# Substitutions in an antibody Fv against a DUF4871 domain-containing protein

The target is a DUF4871 domain-containing protein: MNIKWTSISLLFILAVSLLYGCSGEESWKPSETFTHDHLTLYGVEGTFGMVKVNGEADEPAFPVGQGRQYDLFFLGDSKEFGGATYTMMATHQGTEEAVQLYEGEIANNRSGAKLFLDEAGLWKISVTVDERPFASFIVEVDEK

Starting Fv, with the heavy (H:) and light (L:) chains each numbered sequentially: VH: QVQLVQSGAEVKKPGSSVKVSCKASGYIFTYFDIHWVRQAPGQGLEWIGYIDPGIGDAEYNQKFKDKATITADESTNTAYMELSSLRSEDTAVYYCARWNGPSDYWGQGTLVTVSS VL: DIQMTQSPSTLSASVGDRVTITCSASSSVQVVHWYQQKPGKAPKLLIYTTTYLASGVPARFSGSGSGTEFTLTISSLQPDDFATYYCHQDLYLPNTFGQGTKVEVK

Backbone model:
């Protein structure tokens, strides 16, 4: 009596396929930059932005193996961030383990972070504010 | 509450060296770079370099790469700048500073006078 | 290195005057910061990211510009505003400052 067993297995396979068929879980691409007050920022437009400062001319925005300071912008109309803390986590493409890049306090909707990324390639950066998800975006970490 | 307190004025002879300290308080020391800026008498501001106190990496203005050595000590929350082979044109006020967007914090400045 | 050139070098003005100081970069810097310095004191941040007032800075100060050309304006000069002003860029190494503009009593 193969029909009931194969029908159950086929329905299970179809159910699993439908759960997986909703999204392309593989193709990471760098998130688009945006302009905020004449400054080009990496992040999520209207929500969060960051820009490298004190870097060399023509170096990548996210250099591998190089510690760099980034100015952080906490955007949004009615958000109050005074005294809030943020945490920046990152996941390298091809791994599932997130590492903490930085944490700090927000003042005047701004902060700063020292980032050090030790592998080239695509990284997903996730920002939380007071332990709540705030922004997530993808950057490319390059040599030179 | 953030403070940067520098060591006192120094009078030095040509050829000697000096080490200026900058003690930080009121924040987590490793979270921000410490910059060094000089101002010769009657002159403008000139950036020397900075240090990342968390990993100990420093970046220098090319003009000062053979003059200045910038270091930090996490255990005392203190940044240092050593100037070597002093000459009369090294006479200046030297500031340490921490920048972050809407806020800046400067030490009070350290006058280094080089004269024979 | 990116050169920051301020104009004028010295400006004589009276209380109540509108004062304008310009800063030109030798190549694009996107944004600048402005500092005020009085004799014997450390610089103090006045405007950050071209247009934003630092905490406690009066509304008579404003900044504008983009790319290579930037302006600091004091809409009605007050006695406390006689000082030297510097523009600053920190996007690219080395950090560079303008040579300064001294605003003095006419």
């Amino acid at each position: 009596m193969n029909i009931k067993w194969t029908s159950i297995s086929l329905l299970f396979i179809l159910a699993v396929s439908l759960l997986y068929g909703c999204s392309g879980e593989e193709s990471w691409k760098p998130s688009e930059t945006f302009t905020h007050d004449h400054l080009t920022l990496y992040g999520v437009e209207g929500t969060f932005g960051m820009v490298k400062v004190n870097g060399e001319a023509d170096e990548p925005a996210f250099p591998v193996g190089q510690g760099r300071q980034y100015d952080l912008f906490f955007l949004g109309d009615s958000k109050e961030f005074g005294g809030a803390t943020y945490t920046m986590m990152a996941t390298h493409q091809g791994t599932e383990e997130a590492v903490q890049l930085y944490e700090g306090e927000i003042a005047n909707n701004r902060s700063g972070a020292k980032l050090f990324l030790d592998e080239a390639g695509l990284w997903k950066i996730s920002v939380t504010v007071d332990e709540r998800p705030f922004a997530s975006f993808i950057v490319e970490v390059d040599e030179k | 509450q953030v403070q940067l307190v520098q060591s006192g004025a120094e009078v030095k002879k040509p050829g000697s060296s000096v080490k200026v300290s900058c003690k930080a308080s009121g924040y987590i020391f490793t979270y921000f770079d410490i910059h060094w800026v000089r101002q010769a008498p009657g002159q403008g501001l000139e950036w020397i370099g900075y240090i990342d106190p968390g990993i100990g990496d420093a970046e220098y203005n090319q003009k000062f790469k053979d003059k200045a050595t910038i270091t930090a000590d996490e255990s005392t929350n203190t940044a240092y700048m050593e100037l070597s082979s002093l000459r009369s044109e090294d006479t200046a006020v030297y500031y340490c500073a921490r920048w972050n967007g809407p806020s800046d914090y400067w030490g009070q400045g350290t006058l280094v006078t080089v004269s024979s | 290195d990116i050169q920051m050139t301020q104009s004028p070098s010295t400006l004589s003005a009276s209380v109540g005057d509108r004062v304008t100081i310009t800063c030109s970069a030798s190549s694009s810097v996107q944004v600048v910061h402005w500092y005020q310095q009085k004799p014997g004191k450390a610089p103090k941040l006045l405007i950050y990211t071209t247009t934003y007032l630092a905490s406690g800075v009066p509304a008579r100060f404003s900044g504008s510009g983009s790319g290579t050309e930037f302006t600091l304006t004091i809409s009605s000069l007050q006695p406390d505003d006689f000082a030297t002003y510097y523009c600053h860029q920190d996007l690219y190494l080395p950090n560079t400052f303008g040579q300064g503009t001294k605003v003095e009593v006419k």

Every structure and binding effect here is computed, and none is measured.

## 1. H:F32Y/L:D90N

The H:F32Y/L:D90N variant looks, in prediction, like a better binder than the starting Fv. L:D90, in CDR-L3, rests against target V53 and makes a backbone hydrogen bond with N54, but it lies near the like-charged D71 (unprefixed residues are always the target's). Asparagine keeps these contacts without the charge, and L:Y48 now hydrogen-bonds to D71.

In CDR-H1, H:Y32 only grazes the target, as the phenylalanine does. Relief of repulsion seems the likelier explanation, although neither substitution is tested alone. This variant becomes the reference, the design on which the next is built.

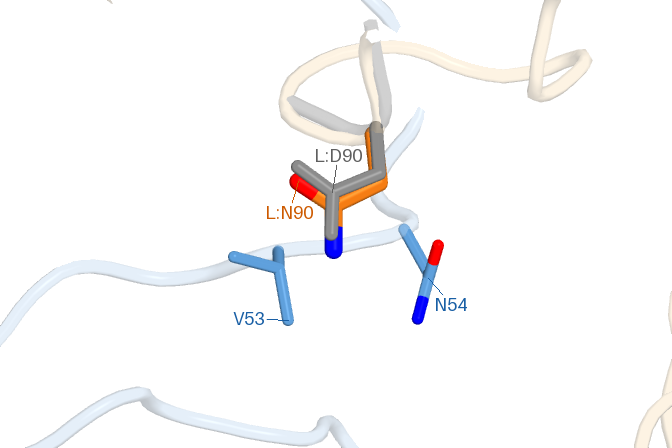
L:D90N beside V53 and N54, with the old side chain gray, the new one orange and target residues blue. Each close-up shows one of several predicted models, with close polar atoms joined by dashes; the description keeps to bonds found in a majority of the models.

## 2. H:I55L/L:V31L

Judged against the reference, H:I55L/L:V31L confers essentially no change in predicted binding. H:L55 lies against F116 and L:L31 against L39, like the residues they replace, so both hydrophobic patches appear to accept a different aliphatic shape. Elsewhere, H:N100 gains a hydrogen bond to Q69 and L:T49 to R110, while L:Y48 lets go of D71. The reference stands.

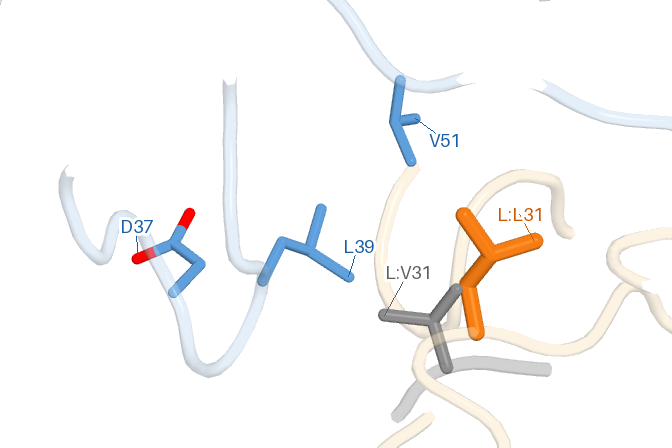
L:V31L with target D37, L39 and V51.

## 3. H:G54E/H:W99S/L:Y48N/L:N90L

Here H:G54E/H:W99S/L:Y48N/L:N90L sharply lowers predicted binding. L:L90 preserves the contacts with V53 and N54, and both heavy-chain positions remain marginal. At framework position L:48, asparagine hydrogen-bonds to R110 but gives up the ring's packing and the bond to D71.

The salt bridge from H:E59 to R68 also disappears, as does the contact of H:P102 with R110. Removing large aromatics may unsettle the support beneath the loops, but the loss cannot be assigned to any one substitution. None is kept.

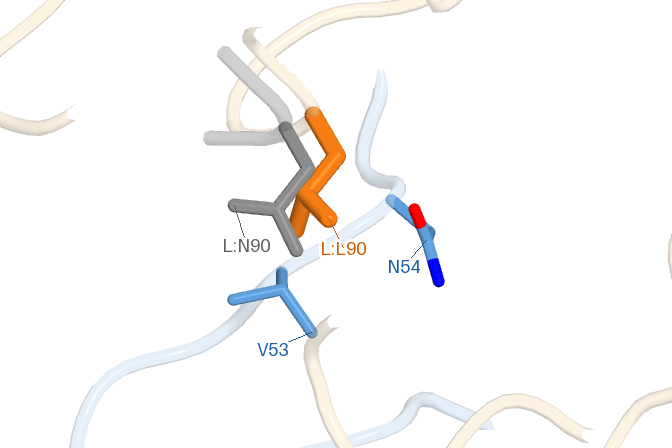
L:N90L with target V53 and N54.

## 4. H:Y50A/L:Y48F

Relative to the reference, H:Y50A/L:Y48F seems to disfavor complex formation in the model. H:Y50, in CDR-H2, lies against N54 and hydrogen-bonds to its backbone and to R68, whereas alanine makes no lasting contact. L:F48 still covers R110 but has no hydroxyl to offer D71. Either loss could contribute, and the pair is dropped.

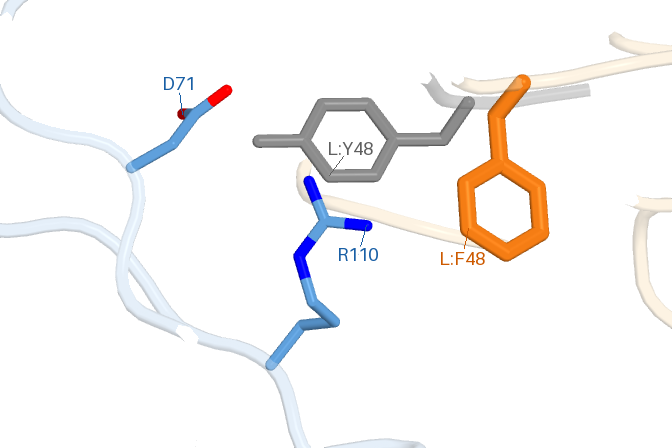
L:Y48F with target D71 and R110.

## 5. L:Y48H

The L:Y48H variant is predicted to be neither a better nor a worse binder than the reference. Histidine keeps a ring against R110 and loses the bond to D71, while hydrogen bonds appear from H:N100 to Q69 and from L:Y52 to D37. The D71 bond thus seems replaceable, which points tentatively to H:Y50A as the costlier half of variant 4. The reference keeps its tyrosine.

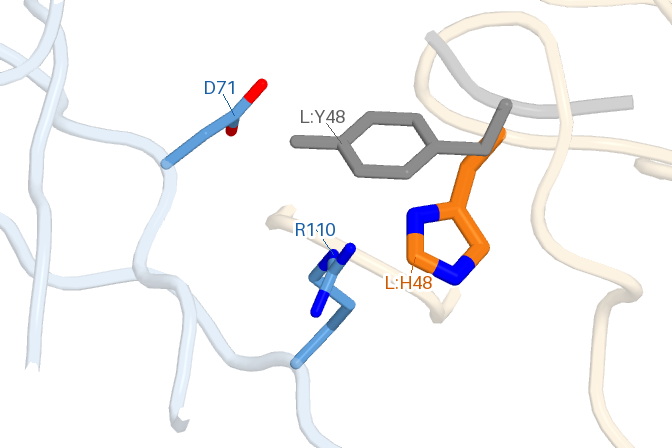
L:Y48H with target D71 and R110.

## 6. H:Y31K

Judged against the reference, H:Y31K confers greatly improved predicted binding. The CDR-H1 tyrosine sits against Y102 and hydrogen-bonds to it through the backbone. Lysine retains both interactions and adds a hydrogen bond to the backbone of E103.

Lysine plausibly suits this strand because its methylenes can lie along an aromatic ring while its amine reaches a carbonyl, and the acidic E103 may also welcome the charge. Further off, H:P102 meets S111 and H:N100 bonds to Q69, though that bond brings no net gain in variants 2 and 5. As the only substitution, H:Y31K earns the credit and enters the reference.

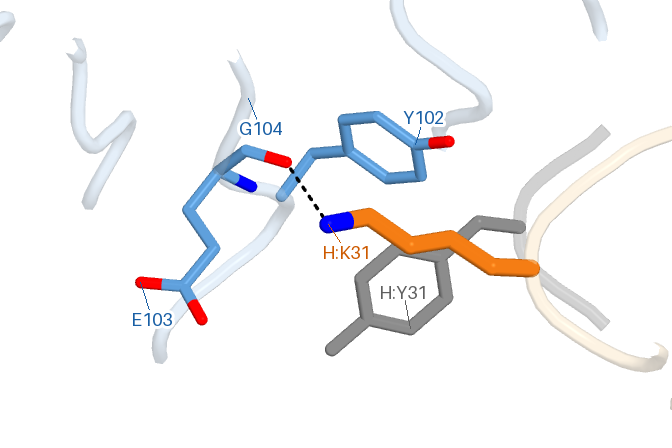
H:Y31K with target Y102, E103 and G104.

## 7. H:P102R/L:Y52L/L:S55H/L:L93Y

Here H:P102R/L:Y52L/L:S55H/L:L93Y lowers computed binding by a wide margin. In the reference, H:P102 and L:Y52 both press against R110, L:L93 fits against N54 and G55, and L:S55 has no persistent contact.

The variant cannot be placed reliably on the target, so there are no new contacts to interpret. An arginine beside R110 could be repelled, and a tyrosine could crowd the N54 loop, but both ideas are conjecture. The reference is unchanged.

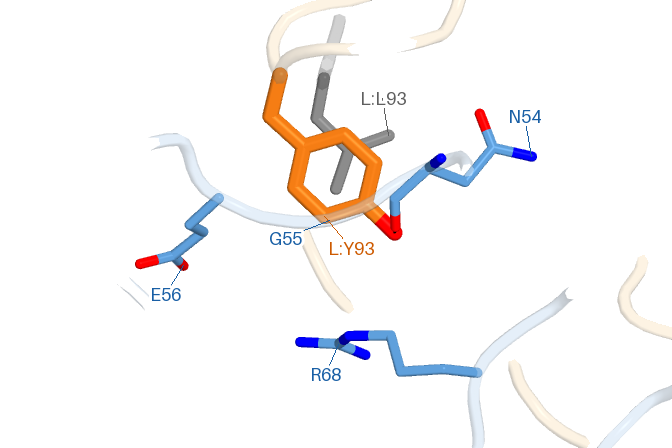
L:L93Y with target N54, G55, E56 and R68.

## 8. H:D57T/H:G101S/L:V31M/L:L91K

Relative to the reference, H:D57T/H:G101S/L:V31M/L:L91K is predicted to favor complex formation. L:L91 only skims the stretch from V51 to G55, whereas lysine hydrogen-bonds to the K52 backbone and pairs its own main chain with N54 and G55. L:M31 trades packing against L39 for looser contacts, H:S101 stays peripheral, and H:57 engages the target in neither form.

The neighbors adjust too: H:P102 shifts from S111 to A107, L:Y48 bonds to N108 in place of D71, and L:T49 bonds to R110. The lysine's bonds are conspicuous, but that does not establish them as the cause. All four substitutions pass into the reference.

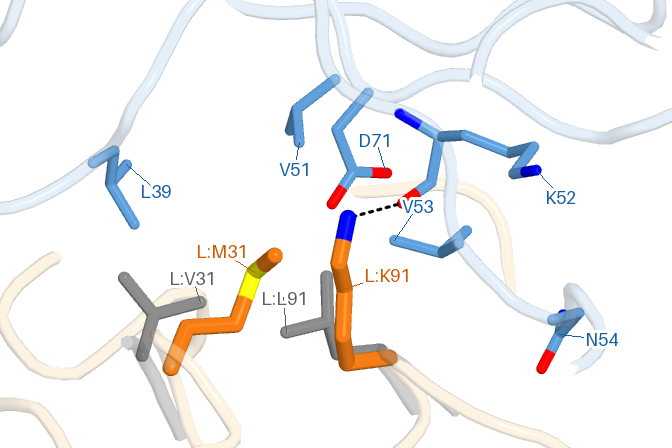
L:L91K and L:V31M with target L39, V51, K52, V53, N54 and D71.

## 9. H:D52V/H:S101N/H:P102K/L:K91R

The H:D52V/H:S101N/H:P102K/L:K91R variant looks, as modelled, like a far worse binder than the reference. H:V52 still touches K114 but cannot form the aspartate's salt bridge. H:K102 loses the proline's contact with R110 and brings positive charge toward it. L:R91 leans on V51 without the lysine's hydrogen bonds.

H:N101 gains a bond to the S111 backbone, but its neighbor H:N100 releases Q69 and G112. A poorer charge match with K114 and R110 is a reasonable inference, though no substitution is isolated. The set is discarded.

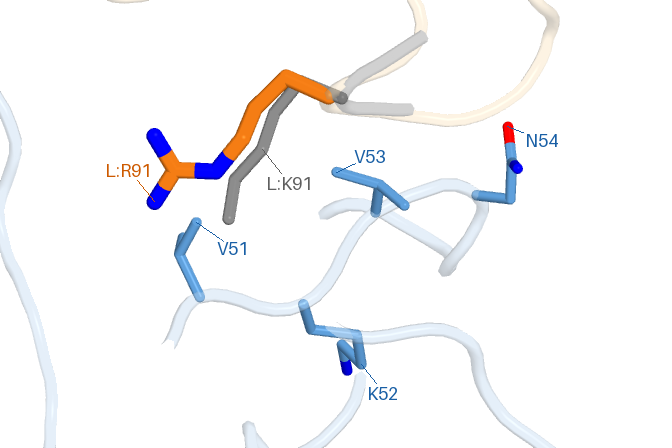
L:K91R with target V51, K52, V53 and N54.

## 10. H:Y32H/H:I55L/L:T51D/L:K91Y

Judged against the reference, H:Y32H/H:I55L/L:T51D/L:K91Y confers no clear change in expected binding. L:Y91 gives up the lysine's hydrogen bonds and merely brushes the same stretch. H:L55 settles against F116, H:H32 stays at the margin, and L:D51 finds no stable partner. Either added packing, including L:Q30 against T40, offsets the lost bonds, or those bonds are worth little. The reference is retained.

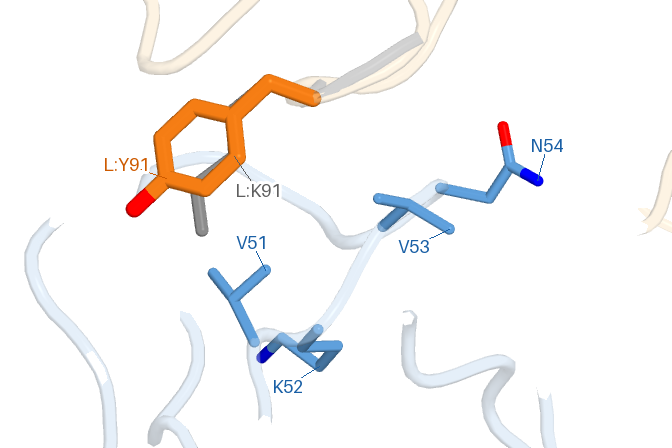
L:K91Y with target V51, K52, V53 and N54.

## 11. L:Y52M/L:Y92F

Here L:Y52M/L:Y92F keeps predicted binding steady. L:Y52, in CDR-L2, lies against F73 and R110, while methionine makes only glancing contact with N108 and R110. L:F92 rests on A57 just as the tyrosine does. Neither the ring at L:52 nor the hydroxyl at L:92 appears essential. The substitutions are not carried forward.

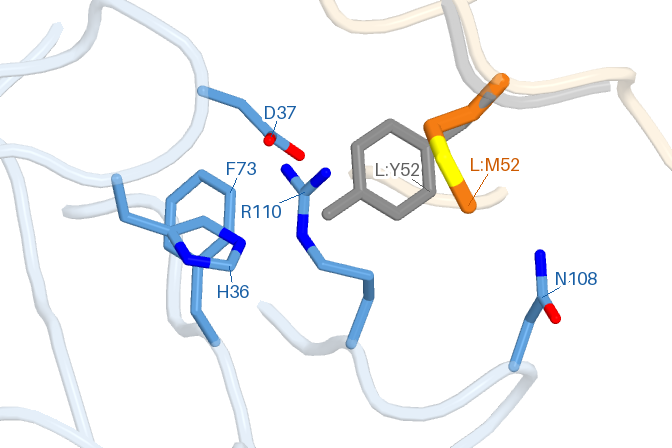
L:Y52M with target H36, D37, F73, N108 and R110.

## 12. L:K91L

Relative to the reference, L:K91L seems to leave modelled complex formation unaffected. Restoring the original leucine removes this position's hydrogen bonds to K52, N54 and G55, while L:Q30 picks up contact with L39.

This reversion isolates the lysine and suggests that the gain in variant 8 does not depend on it. That gain more likely comes from the accompanying substitutions, singly or together. The reference keeps L:K91.

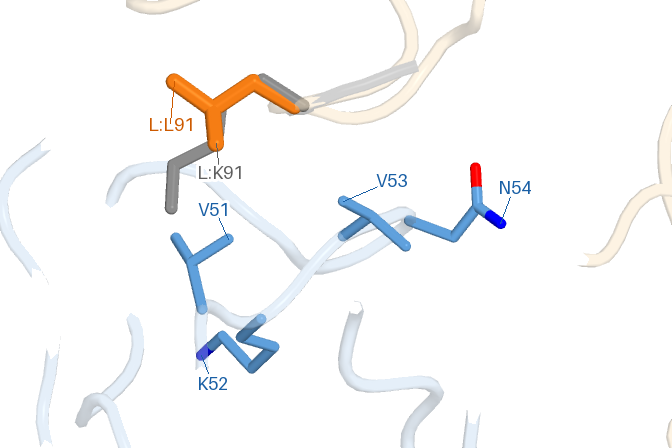
L:K91L with target V51, K52, V53 and N54.

## 13. H:T30W/H:H35S/H:N100S/L:L93Q

The H:T30W/H:H35S/H:N100S/L:L93Q variant is predicted to bind about as well as the reference. H:W30 keeps the main-chain bond to K114, and L:Q93 keeps the one to G55 while adding a bond to the N54 backbone. Reliance on the main chain may explain why both positions accept these side chains.

H:S35 loses a faint contact with N54, and H:S100 loosens its hold on Q69 and G112. New bonds from H:W99 to Q69 and from H:S101 to D71 and G112 may compensate. The reference stays.

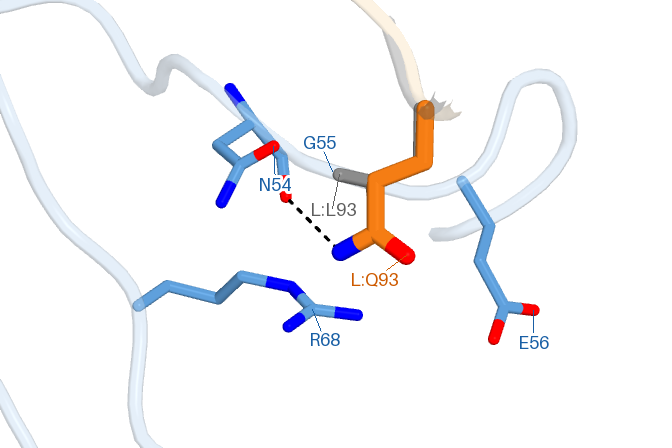
L:L93Q with target N54, G55, E56 and R68.

## 14. H:Y50K/H:S101R

Judged against the reference, H:Y50K/H:S101R makes no appreciable difference to computed binding. In this background H:Y50 simply rests against N54, without its earlier hydrogen bonds, and lysine weakens that contact. There may be less to lose than in variant 4, or a long side chain may stand in better than alanine. H:R101, like the serine, only skirts D71 and R110 through G112. Neither substitution is adopted.

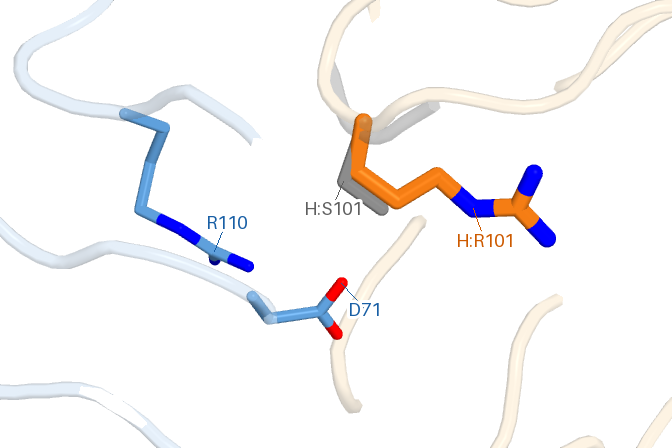
H:S101R with target D71 and R110.

## 15. H:Y32V/L:Y52G

Here H:Y32V/L:Y52G holds predicted binding about level. H:V32 stays in light contact with Y102 and K114, while glycine at L:52 abandons the packing against F73 and R110 entirely. The contacts do not explain why this costs so little, but the result agrees with variant 11. The reference does not change.

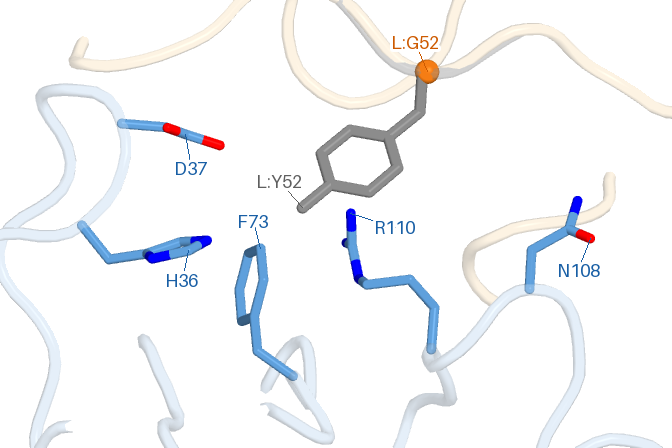
L:Y52G with target H36, D37, F73, N108 and R110.

## The final design

The best design is variant 8, which carries H:Y31K/H:F32Y/H:D57T/H:G101S/L:V31M/L:D90N/L:L91K. It is predicted to bind far better than the starting Fv, and its interface is modelled with confidence.

Final sequence: VH: QVQLVQSGAEVKKPGSSVKVSCKASGYIFTKYDIHWVRQAPGQGLEWIGYIDPGIGTAEYNQKFKDKATITADESTNTAYMELSSLRSEDTAVYYCARWNSPSDYWGQGTLVTVSS VL: DIQMTQSPSTLSASVGDRVTITCSASSSVQMVHWYQQKPGKAPKLLIYTTTYLASGVPARFSGSGSGTEFTLTISSLQPDDFATYYCHQNKYLPNTFGQGTKVEVK

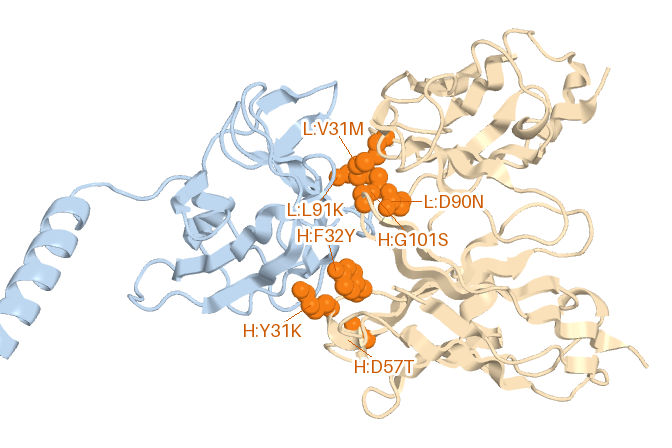
The final complex, with the target pale blue, the binder pale orange and side chains that differ from the start as orange spheres.

## What this target wants from a binder

The predictions favor lysine at H:31, against Y102 and the E103 backbone, the only gain traced to a single substitution. They also appear to favor matched charges: acids at H:33 and H:52 for K114 and at H:59 for R68, with a neutral asparagine at L:90 near D71.

Around R110, the favored designs keep proline at H:102 and a ring, tyrosine or histidine, at L:48. CDR-L3 holds N54 and G55 largely through backbone bonds from L:90 and L:93, with leucine or glutamine accepted at the latter. H:32, L:52 and L:91 tolerate quite different side chains, even where contacts are lost.

The predictions disfavor combinations that put a positive charge at H:102, remove the acid at H:52, cut H:Y50 back to alanine, or replace H:W99 and L:Y48 with small polar residues. Each of these cautions comes from a variant with several substitutions, so the individual costs remain uncertain.